A histidine on a loop of the target lies at the heart of this site, where a phenylalanine and a leucine of the binder lean against it and a serine hydrogen-bonds to it. The target is an antitoxin Xre-like helix-turn-helix domain-containing protein from Burkholderiaceae, and the binder is a 122-residue nanobody.

Target sequence: MLLVSPEQIAAVMALPRVPHSVAELDAQVRDGLPKSALREGVEHATRSAEERRALLARIVPEATFKRRRDKLSPDESEKTERLARIVATARYVWDDEGDAREFLNTMHPLLEGRTP

Starting nanobody: QVQLQESGGGLVQAGGSLRLSCAVSGSTSGIAFLDWYRQAPGKQRELVASLLADGLSFYADSVKGRFTITRDNAKNTVYLQMNSLKPEDTAVYYCHAVTKRGSAGSRGRRYWGQGTQVTVSS

Backbone model:
């Protein structure tokens, strides 16, 4: 059972169509998330442009991302949603975006290109 | 208050396996992250594996494919299954939890276990 709702996860990605269930969120991921979802997710997870570029590159090569038309691949969309869940969970814990970013970058370094 | 107690460490030959356990007790509602860290002699403590409350797991590159983090909610226990162990995996392994404070507090809390030694001989 999720500590955070599909709506909270979608908010990290600024999804234009808000899912109201896990099934709806999963369907959007399978269909391909908008390119902007990854941009939003890495923005909320990092504190600098260098960190943002590094994290984005672990999900899709930067040149490929720039050439994307509208949507991410299903694989890239899964990784983007996983990132958004981590961010939403950190926001749940800390109640403040700055504190959540600090946790994600200094105490839980999975996002700085070490692991998904 | 959350209490964490690790067990299952020991001496094992390279290529072998171990399963670490972390018993989680106390006020366990609101646990957002359950993690394993390790610290080798002379090195900084590093995250090995993380398990979110929704079941999503993440691994350090150095252990990906060899280690698996799981949770048994009925037993309030987190496991780290370690396969294909290497001498480089020798470290003290720490269980770690992050919780949200109650409604009056705005900040999460961190809890650490005392650690369990894993030694992988060549």
């Amino acid at each position: 059972m999720l500590l955070v709702s599909p709506e909270q996860i979608a908010a990290v990605m600024a999804l234009p169509r808000v899912p109201h269930s896990v099934a709806e969120l999963d369907a959007q991921v399978r269909d391909g998330l908008p390119k902007s979802a990854l941009r939003e997710g890495v923005e909320h997870a990092t504190r600098s442009a260098e960190e943002r570029r590094a994290l984005l590159a672990r999900i899709v090569p930067e040149a490929t991302f720039k050439r994307r038309r509208d949507k991410l691949s299903p694989d890239e969309s899964e990784k983007t949603e996983r990132l958004a869940r981590i961010v939403a969970t950190a926001r749940y814990v800390w109640d403040d975006e700055g504190d959540a970013r600090e946790f994600l970058n200094t105490m839980h370094p999975l996002l700085e290109g070490r692991t998904p | 208050q959350v209490q964490l107690q690790e067990s299952g460490g020991g001496l094992v030959q390279a290529g072998g396996s171990l399963r670490l356990s972390c018993a989680v007790s106390g006020s366990t509602s609101g646990i957002a992250f359950l993690d394993w860290y390790r610290q080798a002699p002379g090195k900084q403590r590093e995250l090995v594996a993380s398990l979110l409350a929704d079941g999503l797991s993440f691994y350090a590159d150095s252990v990906k494919g060899r280690f698996t983090i799981t949770r048994d909610n009925a037993k309030n226990t987190v496991y780290l299954q370690m396969n294909s162990l290497k001498p480089e995996d020798t470290a003290v392994y720490y269980c770690h939890a992050v919780t949200k404070r109650g409604s009056a507090g705005s900040r999460g809390r961190r809890y650490w276990g005392q650690g369990t030694q894993v030694t992988v001989s060549s």

Every structure and binding outcome here is computed, not measured. Numbering runs sequentially along each chain, without an antibody scheme. Each design mutates the current lead, initially the starting nanobody, and its mutations carry forward only if it takes the lead.

## Design 1: Leu52Phe/Ser106His

In the binder, Leu52 of CDR2 rests on target Ile86, while Ser106 of CDR3 grazes target Val93, Trp94 and Asp95. The Leu52Phe/Ser106His mutant should bind far less avidly than the current lead. No reliable complex emerges. The ring may be too large for the space beside Ile86, though either mutation could be responsible.

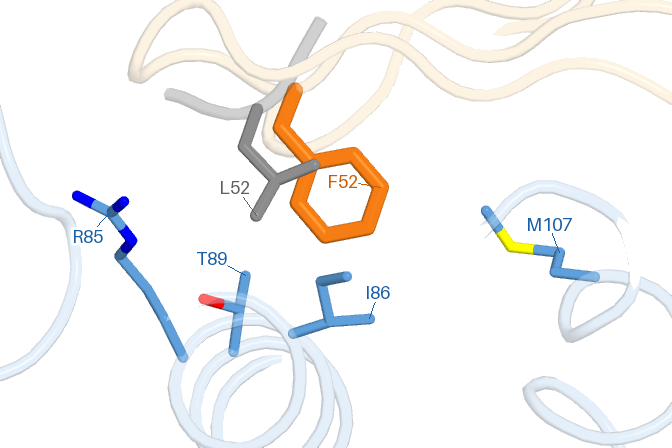
Leu52Phe, with the old side chain gray, the new one orange, and target Arg85, Ile86, Thr89 and Met107 blue. Dashes in these pictures mark polar contacts in a single prediction; the text goes by what most predictions agree on, which may be fewer bonds.

## Design 2: Phe33Met/Ser57Tyr

Phe33 of CDR1 sits among target Thr89, Ala90, Phe103 and that central histidine, His108. The backbone of Ser57 in CDR2 hydrogen-bonds to target Arg82. This variant is predicted to be a much weaker binder than the current lead. Its placement is uncertain, and I suspect flexible methionine substitutes poorly for a flat ring.

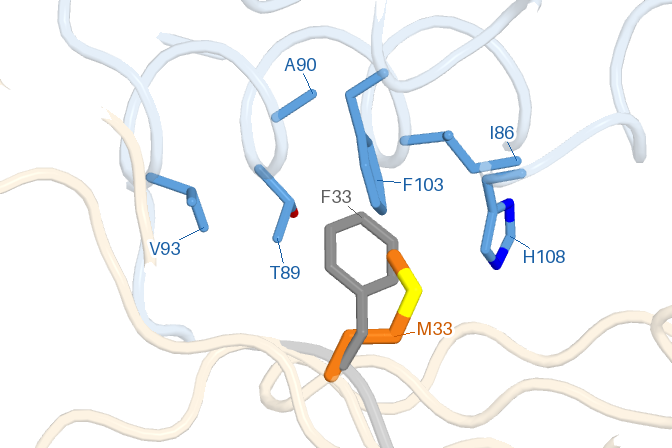
Phe33Met, overlaid on the lead's pose, among target Thr89, Ala90, Phe103 and His108.

## Design 3: Ala32Gly/Phe58Gln/Lys100His

Ala32 of CDR1 brushes target Leu3, Thr89 and Val93, and Phe58 of CDR2 covers target Ile86 and Leu110. Lys100 of CDR3 lies along target Tyr92 and Val93, bonding to the Tyr92 backbone and pairing with Asp95. The modelled effect is a severe impairment. There is no dependable structure, but polar glutamine would plausibly suit those aliphatic partners of Phe58 badly.

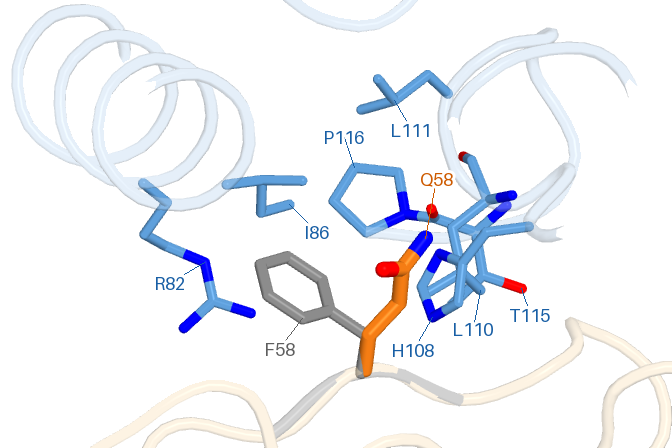
Phe58Gln, overlaid on the lead's pose, near target Ile86, Leu110 and Leu111.

## Design 4: Phe33Tyr/Ser57Asn/Val98Thr

Phe33 and Val98 of CDR3 share target Phe103, Val98 also meets target Val93, and Ser57 bonds to target Arg82. Of the two, lead and variant, the better predicted binder is the current lead, by far. The variant finds no convincing position, perhaps because it brings two hydroxyls into a largely nonpolar patch.

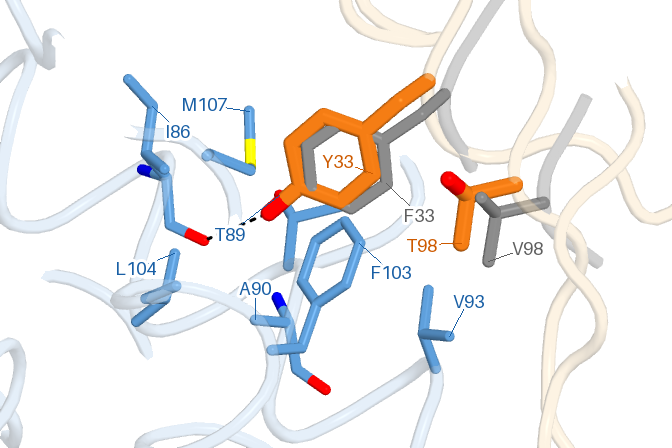
Phe33Tyr and Val98Thr beside target Thr89, Ala90, Val93 and Phe103.

## Design 5: Ser50Leu/Arg110Gln

Ser50 of CDR2 hydrogen-bonds to target His108, and Arg110 of CDR3 lies across target Phe103 and Met107. With these mutations the nanobody is expected to be a far poorer binder than the current lead. The new contacts cannot be read, but leucine lacks serine's hydroxyl and may also crowd the histidine.

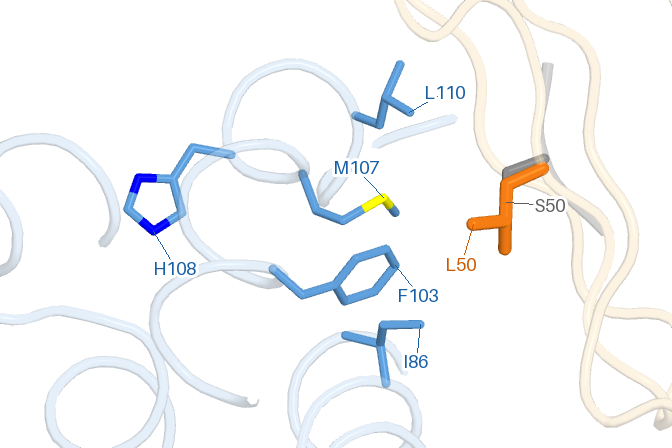
Ser50Leu near target Met107, His108 and Leu110.

## Design 6: Phe58Leu/Arg107Trp

Phe58 contacts target Ile86 and Leu110, while Arg107 of CDR3 rests on target Trp94 and forms a salt bridge with Asp99. The model suggests that this pair greatly hinders recognition of the target. No trustworthy pose results. Leucine keeps position 58 hydrophobic, whereas tryptophan cannot keep the salt bridge, making Arg107Trp my likelier suspect.

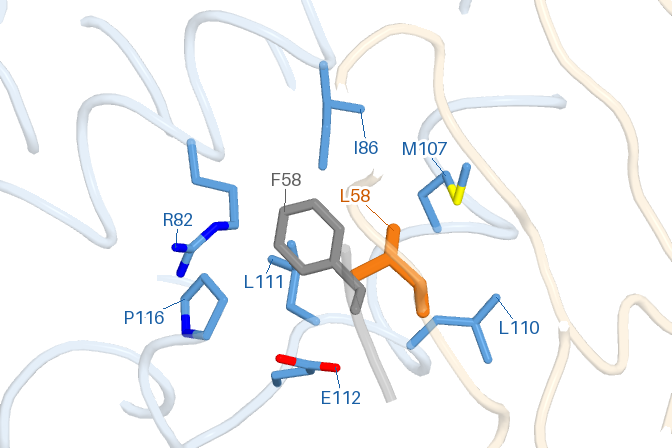
Phe58Leu near target Arg82, Ile86, Leu110 and Leu111.

## Design 7: Leu56Glu/Tyr59Gln

In CDR2, Leu56 lies against target Arg82 and Arg85, and Tyr59 just reaches target Leu110. The mutant is predicted to bind much less avidly than the current lead, with no settled docking. Glutamate looks attractive beside two arginines, but their hydrocarbon stems may prefer leucine. Losing the tyrosine could also matter.

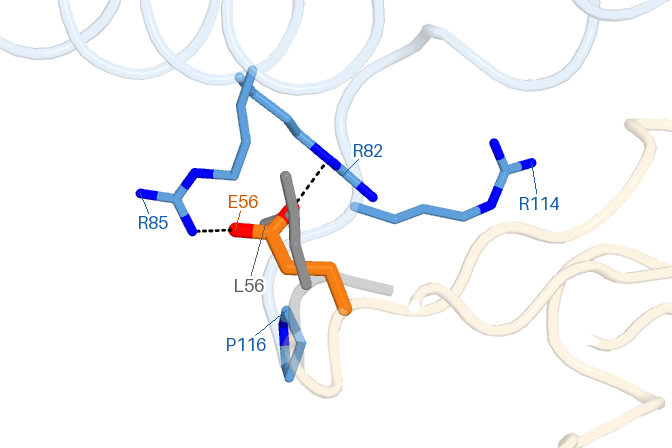
Leu56Glu beside target Arg82 and Arg85.

## Design 8: Ala32Gly

This removes only the methyl of Ala32, a residue in glancing contact with target Leu3, Thr89 and Val93. The variant is essentially no different from the current lead in predicted binding, and is not kept. Glycine skims the same residues, so the methyl seems dispensable. Elsewhere, binder Tyr37 and Leu47 lose contacts while Ser50, Phe58 and Arg107 gain some.

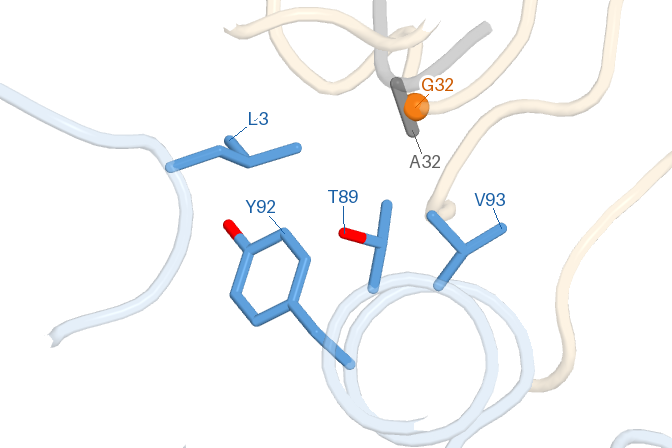
Ala32Gly near target Leu3, Thr89, Tyr92 and Val93.

## Design 9: Ala32Phe/Ser50Gln/Gly108Ala

Ala32 lies lightly on the target, Ser50 bonds to target His108, and the binder's Gly108 in CDR3 makes a backbone-to-backbone hydrogen bond with target Val93. The computed result is a large impairment, without a credible complex. All three residues grow, so crowding is plausible, but I cannot say where.

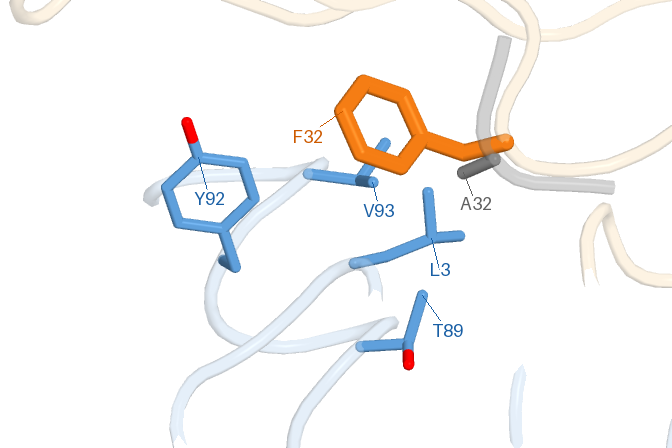
Ala32Phe near target Leu3, Thr89, Tyr92 and Val93.

## Design 10: Phe33Met/Asp54Ile

Phe33 occupies its niche by target Phe103 and His108, while Asp54 of CDR2 touches target Leu2 and pairs with Arg85. Between this variant and the current lead, the prediction strongly favors the lead. The variant cannot be placed with confidence, and losing either the ring or the salt bridge could explain it.

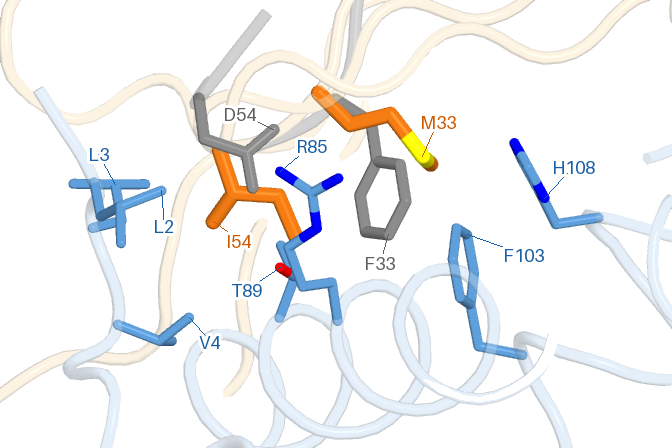
Phe33Met and Asp54Ile, overlaid on the lead's pose, with target Leu2, Arg85, Phe103 and His108.

## Design 11: Phe33Ile

Here the only change is to the ring that spans target Thr89, Ala90, Phe103 and His108. Phe33Ile is expected to give a far poorer binder than the current lead. No firm pose remains, and this time the loss belongs to one position. Hydrophobicity alone seems insufficient: together with the methionine and tyrosine designs, this suggests a site shaped for an unsubstituted aromatic ring.

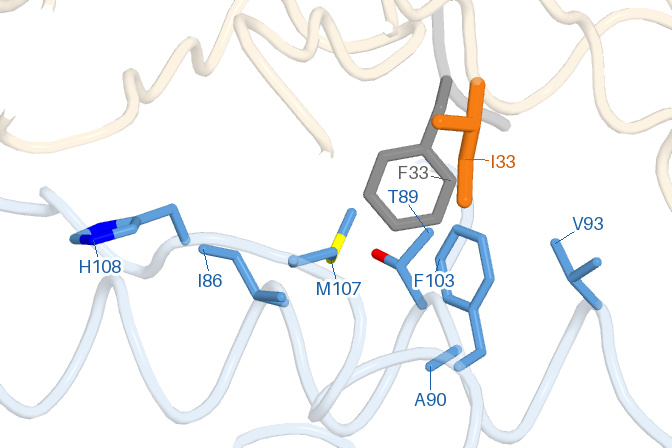
Phe33Ile among target Thr89, Ala90, Phe103 and His108.

## Design 12: Lys100Arg/Ser106Gly

Lys100 engages target Tyr92, Val93 and Asp95, and Ser106 skirts the same stretch. The model suggests that these mutations enhance recognition, and the design becomes the current lead.

Arg100 rests on Tyr92 but shows neither the lysine's hydrogen bond nor its salt bridge. Binder Phe58 gains target Leu111, while framework Tyr37 and Leu47 lose contacts. None of this clearly explains the gain, though glycine may let CDR3 turn more easily.

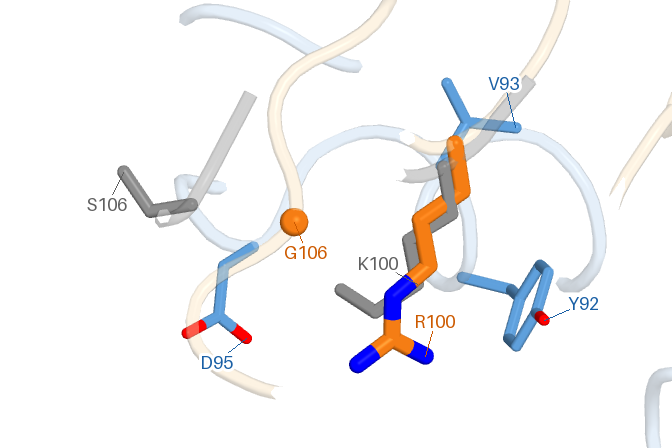
Lys100Arg and Ser106Gly beside target Tyr92, Val93 and Asp95.

## Design 13: Phe58Arg/Gly105Ser

Phe58 now contacts target Arg82, Ile86 and Leu111, and Gly105 of CDR3 hardly meets target Asp95. The mutant should bind far less avidly than the current lead, and its modelled position is unreliable. A positive charge on a hydrophobic patch next to Arg82 is the probable trouble, echoing the glutamine design.

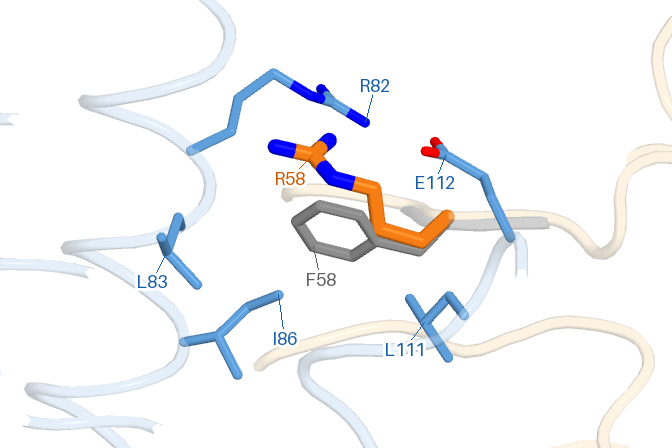
Phe58Arg, overlaid on the lead's pose, near target Arg82, Ile86 and Leu111.

## Design 14: Ala32Gly/Phe58Leu

Ala32 still grazes target Leu3, Thr89 and Val93, and Phe58 covers the patch around target Ile86. This variant is a stronger predicted binder than the current lead and replaces it.

Leu58 nestles against target Ile86, Leu110 and Leu111, while Gly32 stays peripheral. Binder Leu56 gains Ile86 and binder Arg110 gains target Trp94, though Ser57 loses its bond to target Arg82. Since Ala32Gly alone was neutral in an earlier lead, a better-fitting leucine is plausible but unproven. The result also strengthens the case against Arg107Trp in design 6.

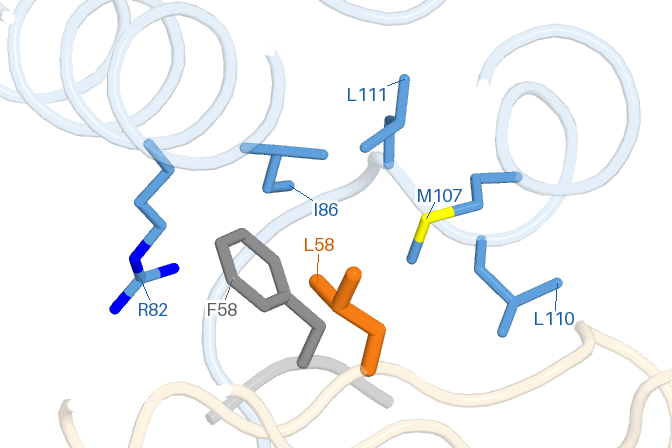
Phe58Leu with target Arg82, Ile86, Leu110 and Leu111.

## Design 15: Thr99Ala

Thr99 of CDR3 makes only marginal contact with target Val93. The prediction for Thr99Ala is an improvement, and it joins the lead. Alanine is equally marginal, and a backbone hydrogen bond from binder Gly106 to target Asp95 disappears, so the contacts do not account for the gain.

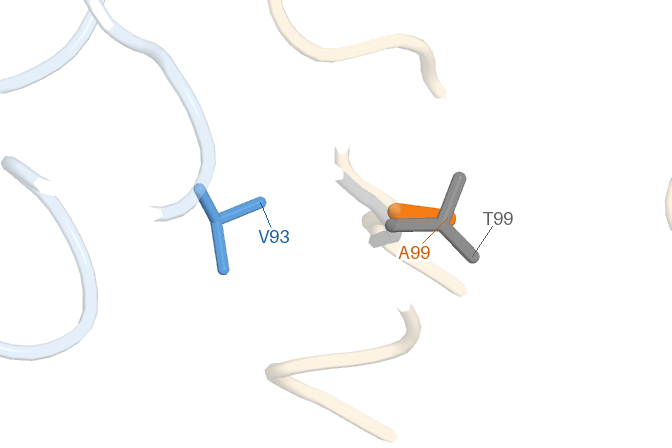
Thr99Ala beside target Val93.

## Design 16: Val98Ala/Arg100Gly/Arg110Glu

In the current lead, Val98 touches target Val93, Trp94 and Phe103, and Arg110 touches Trp94. Arg100 by now has the original lysine's bond to the target Tyr92 backbone and its salt bridge with Asp95. Of the two, the better predicted binder is the variant, which takes the lead.

The nanobody shifts on the target. Ala98 keeps Phe103, Gly100 almost lets go, and Glu110 lies against Trp94 and Phe103. Binder Phe33 picks up target Val93 and His108, and binder Asp35 hydrogen-bonds to His108, while some contacts with target Met107 and Leu110 go. Smaller CDR3 side chains may let CDR1 seat better, but no single mutation can be credited.

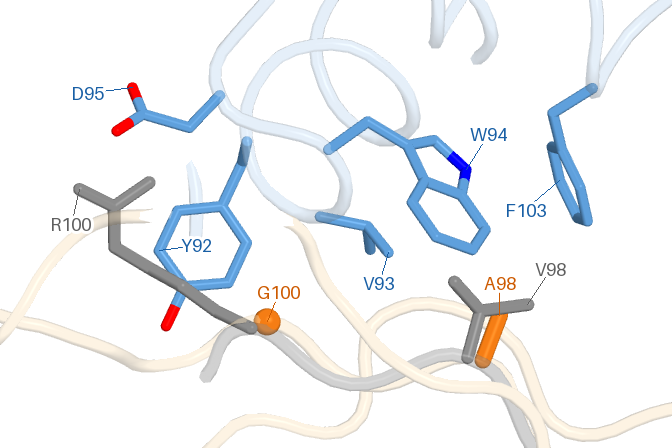
Arg100Gly and Val98Ala with target Tyr92, Val93, Trp94, Asp95 and Phe103.

## What the target wants

Design 16 is the best overall, with a confidently modelled interface and far better predicted binding than the start. It carries Ala32Gly/Phe58Leu/Val98Ala/Thr99Ala/Lys100Gly/Ser106Gly/Arg110Glu.

Final nanobody: QVQLQESGGGLVQAGGSLRLSCAVSGSTSGIGFLDWYRQAPGKQRELVASLLADGLSLYADSVKGRFTITRDNAKNTVYLQMNSLKPEDTAVYYCHAAAGRGSAGGRGREYWGQGTQVTVSS

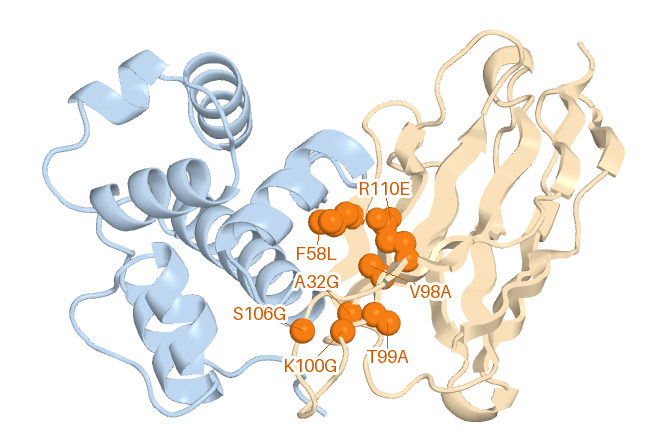
The final complex, with the target pale blue, the binder pale orange, and side chains that differ from the start as orange spheres.

The predictions favor a hydrophobic center, with binder Phe33 between target Thr89, Phe103 and His108, and leucines at binder positions 52, 56 and 58 around target Ile86. Small polar side chains, binder Ser50 and Asp35, hydrogen-bond to the histidine. Around this center, binder Asp54, Asp61, Lys64 and Arg107 pair with target Arg85, Arg58, Glu112 and Asp99 respectively, although none of these bridges is tested alone.

In CDR3 the predictions favor small residues at 98 to 100, and glycines at 106 and 108 whose backbones bond to target Asp95 and Val93. The clearest thing to avoid is replacing Phe33. Designs with several mutations also argue, less directly, against bulk at 50 or 52, polar side chains at 56 or 58, and giving up the charges at 54 or 107.